Q: The target is ferrous iron transport protein A from Winkia neuii: MPRLKRARIIKVRVAEQHSLRLSELGIRAGANLAVVGKGGMGGVVINISGSRLAVDHRSAGCIEVEEIA

The starting minibinder is: SLEKAKEKIIKILEEILEIIKKIAENEEDEDEDDGVFVFEFEEEEDDDPAAQAIQALLEDAVMKVFDLLETKQASSEELAQILLNAREEIENIQ

Computed backbone of the complex, before any changes:
């Protein structure tokens, strides 16, 4: 996965009980993010909506994105 | 200041330790903790290299913990030790 890659969220495929929490953190369809760090197993640190978040690998795979530029 | 940055980060580490304990206690629980781990870092608005080093140590520790949680390669005690080691490193910055 490329470093500092910008992307737009298309869809967040997590269980309903987590969807509100992730949306409150800015993880929702239409949001723009940049990947600014990766863990050894593929968890990520992203910048989104002015915040920096650590997201575990499995949940990162549930966030469908399209690359921007 | 450095002391303020250390205090803030130590509080965050304690929050993460509580989450790890809850996960370990609930491994047999039916539904509520299905392994979605997201943590929001509060950005430090300063140019202090020591504060930046402290933030970097926190981020590295959190990512390591998340990796081990997903692969189930470590017990809750081993995960807590990773965070305690990071705390010690942070306390020694100067």

A: All structures and binding outcomes here are computed predictions, not measurements.

Q: The first round changes the binder's Phe39 to Thr, Val62 to Thr and Glu70 to Arg. What happens?

A: It ranks worse than the start, which remains the reference. Phe39 pairs its backbone with the target's Ala54, Val62 grazes that residue, and Glu70 lies near the target's like-charged Asp56. The variant has no reliable pose, so the cause is unclear.

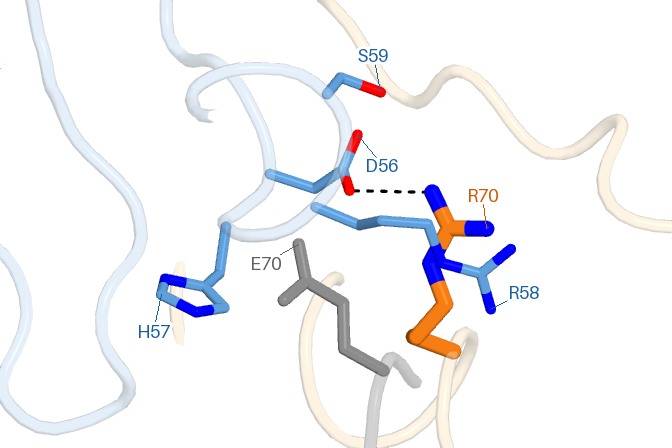
Glu70 to Arg beside the target's Asp56, His57, Arg58 and Ser59, with the old side chain gray, the new one orange and target residues blue. In every panel, a dashed line is a polar contact in that particular model; a bond that most other predictions lack is treated as absent in the text.

Q: What about Gly35 to Asp with Val62 to Met?

A: Binding is predicted to be weaker. Both positions only brush the target in the reference, and the variant cannot be placed confidently. Losing glycine's flexibility in the loop or enlarging a helix residue could be responsible.

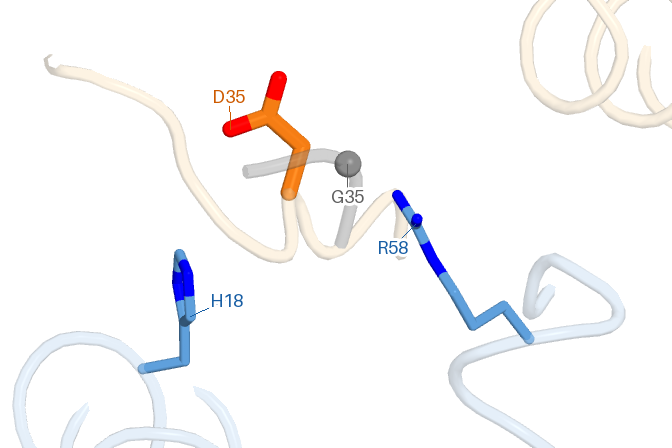
Gly35 to Asp near the target's His18 and Arg58.

Q: And Phe37 to His, Glu59 to Asp and Val62 to Thr?

A: This is less likely to bind, by the model, and its pose is uncertain. The binder's Glu59, on the second helix, forms a salt bridge with the target's Arg52, which the shorter Asp might struggle to reach. Phe37 rests on the target's Asp56, so that change could matter too.

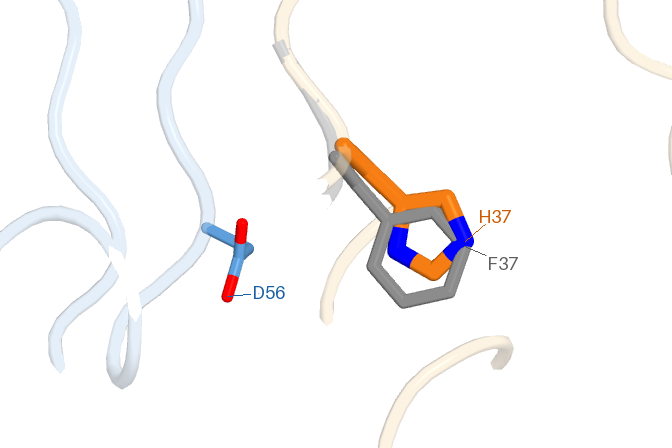
Phe37 to His beside the target's Asp56.

Q: How do Glu32 to Leu and Asp34 to Tyr fare?

A: They rank worse, with no dependable pose. The original loop residues skim the target, Glu32 at Gln17 and His18, and Asp34 at Arg58. Such slight contacts do not explain the loss.

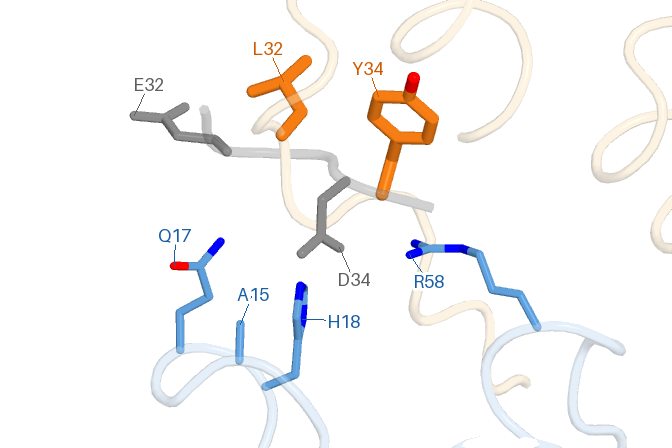
Asp34 to Tyr and Glu32 to Leu, laid onto the reference pose near the target's Ala15, Gln17, His18 and Arg58.

Q: Next are Glu32 to Gln, Phe37 to Met and Glu40 to Lys.

A: The ranking is about the same, so the reference stays. Gln32 makes no lasting contact, while Met37 keeps the backbone hydrogen bonds and packing with the target's Asp56. Lys40, on the binder's strand, loses a hydrogen bond to the target's Ser51 but still lies against its Leu25 and Leu53.

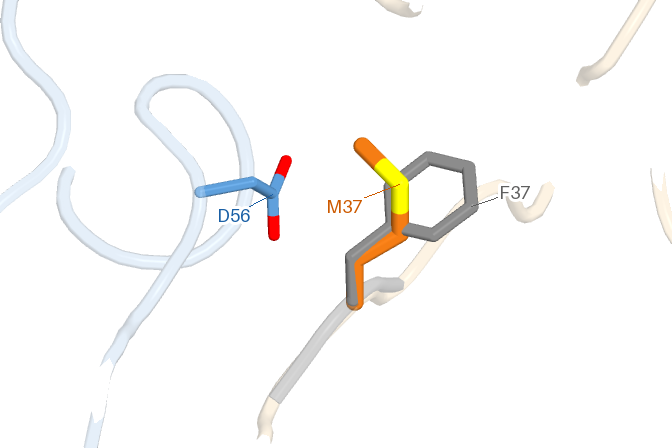
Phe37 to Met beside the target's Asp56.

Q: What do Phe39 to Tyr and Met63 to Arg do?

A: The design becomes far less likely to bind, by the model, and no clear pose emerges. The binder's Met63 sits against the target's Gly39, Gly43, Val44 and Val45, a nonpolar patch that probably suits a charge poorly. The hydroxyl added to the strand may also contribute.

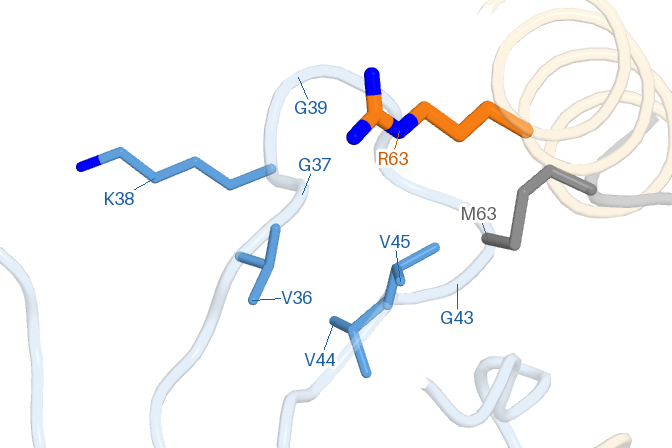
Met63 to Arg beside the target's Val36 to Gly39 and Gly43 to Val45.

Q: Now Glu40 to Lys, Glu43 to Met and Glu44 to Pro?

A: This is predicted to bind more tightly and becomes the reference. Lys40 leans on the target's Leu53. In the following loop, Met43 trades a salt bridge with the target's Arg52 for packing against it, and Pro44 joins in where Glu44 made no steady contact. The binder's Glu59 also reaches the target's Val45. Covering arginine's long side chain may help, though no change is isolated.

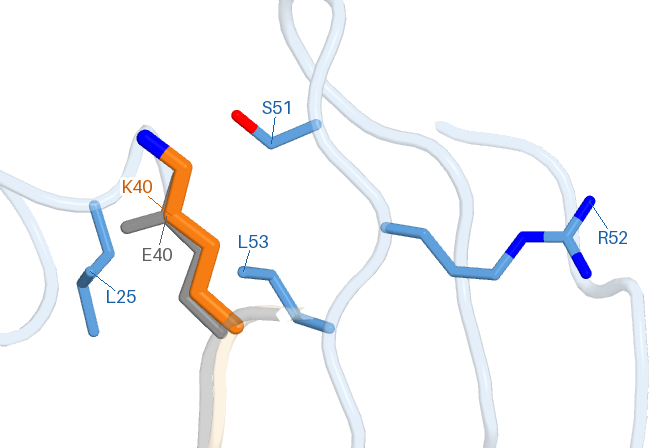
Glu40 to Lys near the target's Leu25, Ser51, Arg52 and Leu53.

Q: From there, Val36 to Pro and Phe66 to Tyr?

A: The pair ranks worse and leaves the pose unresolved. The binder's Val36 touches the target's His18 and Leu22 and hydrogen-bonds through its backbone to Arg21, an arrangement proline could distort. Phe66 covers the target's Ala54, Val55 and Asp56, where a hydroxyl may not fit.

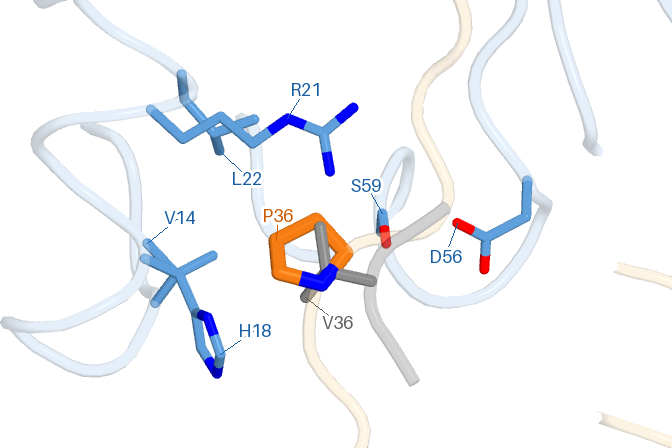
Val36 to Pro near the target's Val14, His18, Arg21, Leu22, Asp56 and Ser59.

Q: What about Val36 to Ser with Lys40 to Arg?

A: Predicted binding weakens, and the placement is again doubtful. Serine would offer the target's His18 and Leu22 less nonpolar surface, while arginine brings a bulkier tip near its Leu53. Either could be the cost.

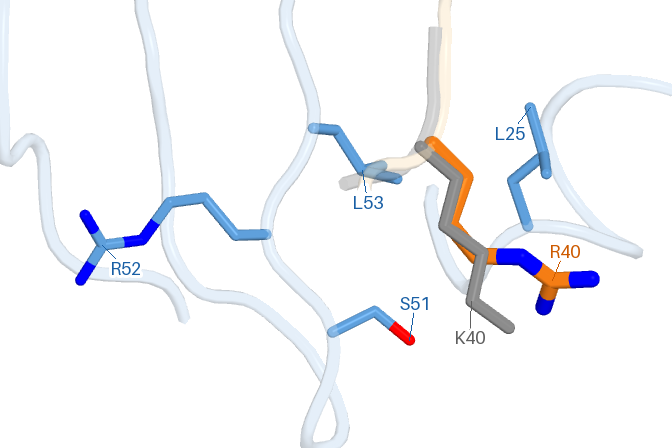
Lys40 to Arg near the target's Leu25, Ser51, Arg52 and Leu53.

Q: And Val38 to Leu with Asp67 to Asn?

A: That ranks far worse, without a trustworthy pose. The binder's Val38 nestles among the target's Leu22, Leu25, Leu53 and Val55, so leucine may overfill the pocket. The other change removes a charge beside the target's Met41.

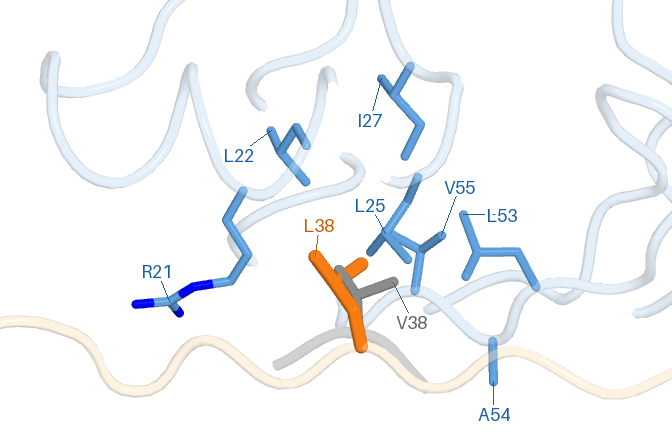
Val38 to Leu among the target's Arg21, Leu22, Leu25, Ile27, Leu53, Ala54 and Val55.

Q: How about Ile19 to Ala and Glu70 to Arg?

A: The model finds this more likely to bind, and it is the new reference. Position 19, in the first helix, makes no steady contact either way. Arg70 replaces a like-charge pairing with a salt bridge to the target's Asp56 and hydrogen-bonds to its Ser59, despite the nearby positive Arg58. The binder's Val36 and Val38 gain the target's Val14 and Ile27, respectively, while Phe37 shifts from Asp56 to Ser59. Charge matching is a plausible explanation, though Arg70 did not rescue the first round's combination.

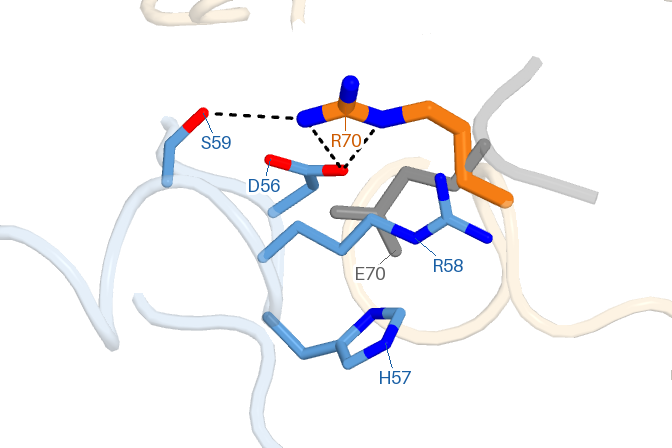
Glu70 to Arg beside the target's Asp56, His57, Arg58 and Ser59.

Q: Then Gly35 to Met and Met63 to Leu?

A: They rank worse. Met35 only grazes the target, and Leu63 occupies much the same patch as methionine. The binder gains contacts with the target's Asp56 and Asn47 but loses packing on Val14, Ile27 and Val45, which suggests a less snug fit.

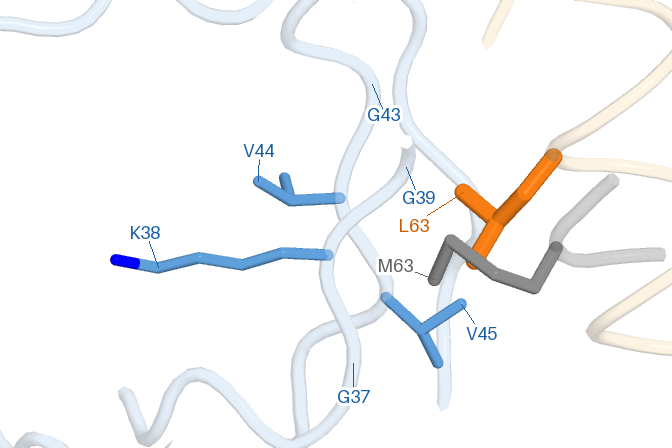
Met63 to Leu beside the target's Gly37, Lys38, Gly39, Gly43, Val44 and Val45.

Q: What follows from Lys40 to Glu and Glu59 to Met?

A: Much weaker binding is predicted. Glu40 regains its hydrogen bond to the target's Ser51 but leaves Leu25. Met59 touches the target's Val45 and gives up the salt bridge to Arg52. That bridge is a likely part of the loss, since Glu40 and Lys40 ranked alike in an earlier combination.

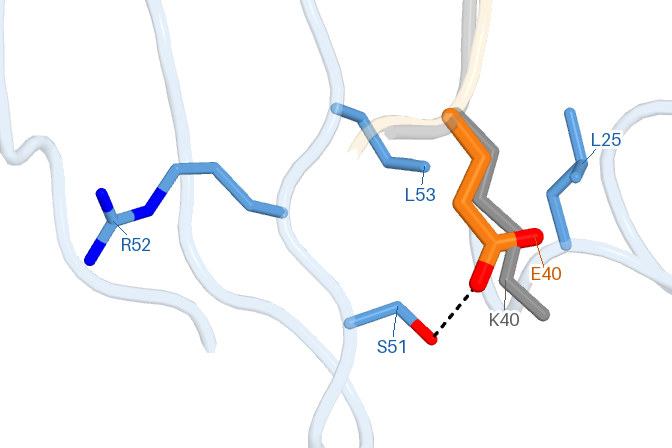
Lys40 to Glu near the target's Leu25, Ser51, Arg52 and Leu53.

Q: And Leu17 to Ala, Phe39 to Thr and Glu59 to Ile?

A: The result ranks far worse and has no convincing pose. Ile59 cannot form the bridge to the target's Arg52. Leu17 has no steady target contact and Phe39 binds through its backbone, so shrinking them might instead unsettle the binder's own fold.

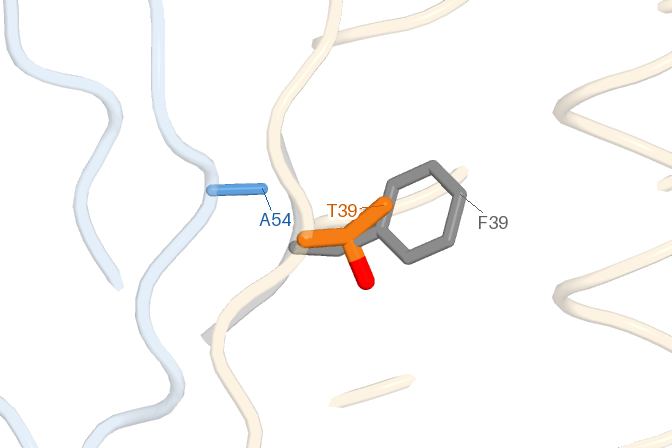
Phe39 to Thr beside the target's Ala54.

Q: What about Phe37 to His with Phe41 to Tyr?

A: This is far more likely to bind, by the model, and takes over as the reference. His37 keeps the backbone hydrogen bond to the target's Ser59. Tyr41 retains backbone pairing and packing with the target's Arg52 but leaves Val45, Leu53 and Ala54. The binder's Glu42 gains a hydrogen bond to the target's Ser51, while Met63 loses Val45. More polar rings may suit these sites, but the contacts do not explain so large a gain.

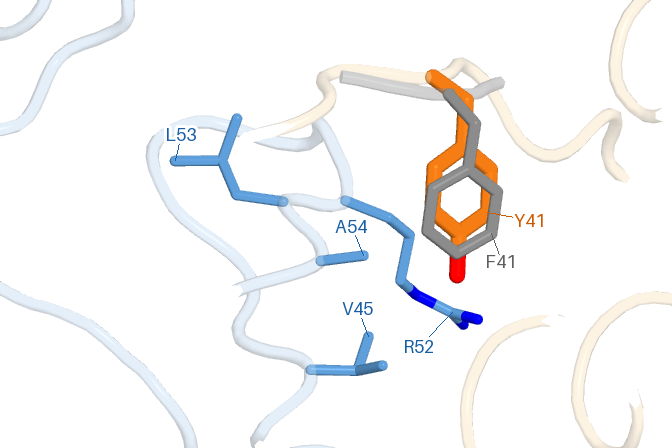
Phe41 to Tyr near the target's Val45, Arg52, Leu53 and Ala54.

Q: Next come Glu30 to Leu, Asp33 to Thr and Phe66 to Lys.

A: The ranking is far worse, and the pose is unsettled. The two loop positions have little or no target contact. The likelier cause is replacing the ring over the target's Ala54, Val55 and Asp56 with a flexible, charged chain.

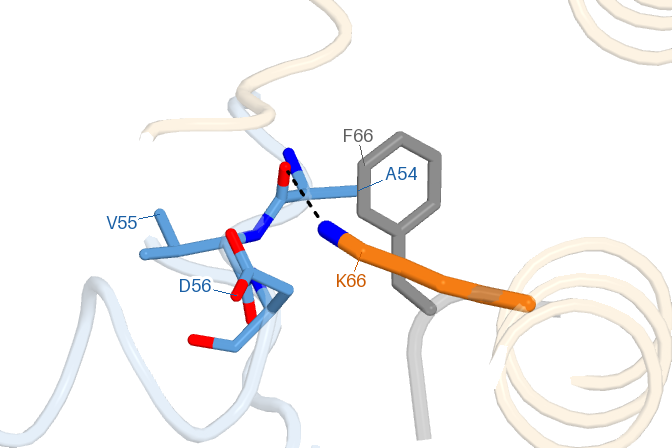
Phe66 to Lys beside the target's Ala54, Val55 and Asp56.

Q: And Asp67 to Thr with Leu69 to Phe?

A: These are predicted to bind far more weakly, with no reliable placement. The binder's Asp67 hydrogen-bonds to the target's backbone from Gly40 to Gly43, a network threonine probably cannot reproduce. Phe69 also adds bulk where leucine meets the target's Asp56.

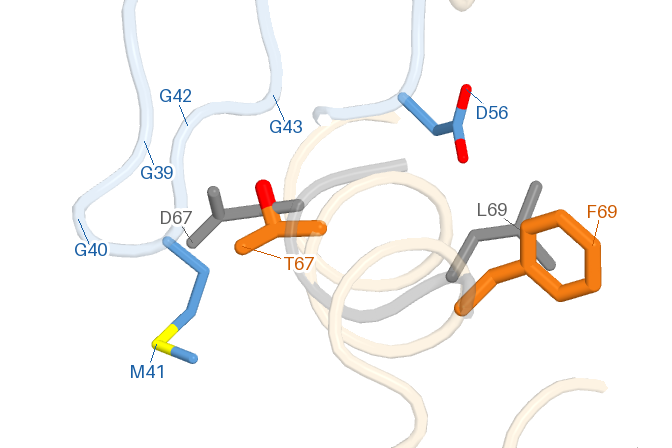
Asp67 to Thr and Leu69 to Phe, laid onto the reference pose near the target's Gly39 to Gly43 and Asp56.

Q: Which design is best overall?

A: The one carrying Ala19, His37, Lys40, Tyr41, Met43, Pro44 and Arg70. It ranks far better than the start and has a confidently predicted interface. Its sequence is: SLEKAKEKIIKILEEILEAIKKIAENEEDEDEDDGVHVFKYEMPEDDDPAAQAIQALLEDAVMKVFDLLRTKQASSEELAQILLNAREEIENIQ

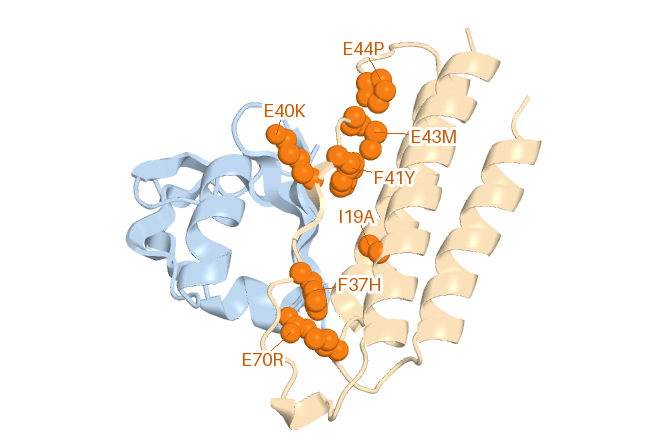
The final complex, with the target pale blue, the binder pale orange and side chains that differ from the start as orange spheres.

Q: What does this target want from a binder?

A: The predictions favor a strand whose backbone, at binder positions 39 and 41, pairs with the target's Ala54 and Arg52. Compact nonpolar Val36 and Val38 fit the surface around the target's Leu22, with Lys40 along Leu25 and Leu53, and His37 and Tyr41 are favored together. On the second helix, Met63 and Phe66 supply packing, and Asp67 grips the target's glycine-rich loop. Opposite charges match up: binder Glu59 with target Arg52, which Met43 also covers, and binder Arg70 with target Asp56.

Every change arrives in company, so individual effects remain inferences. The predictions argue against a charge at binder position 63 or 66, extra bulk at 38, proline or serine at 36, and replacing Gly35, Phe39, Glu59, Val62 or Asp67.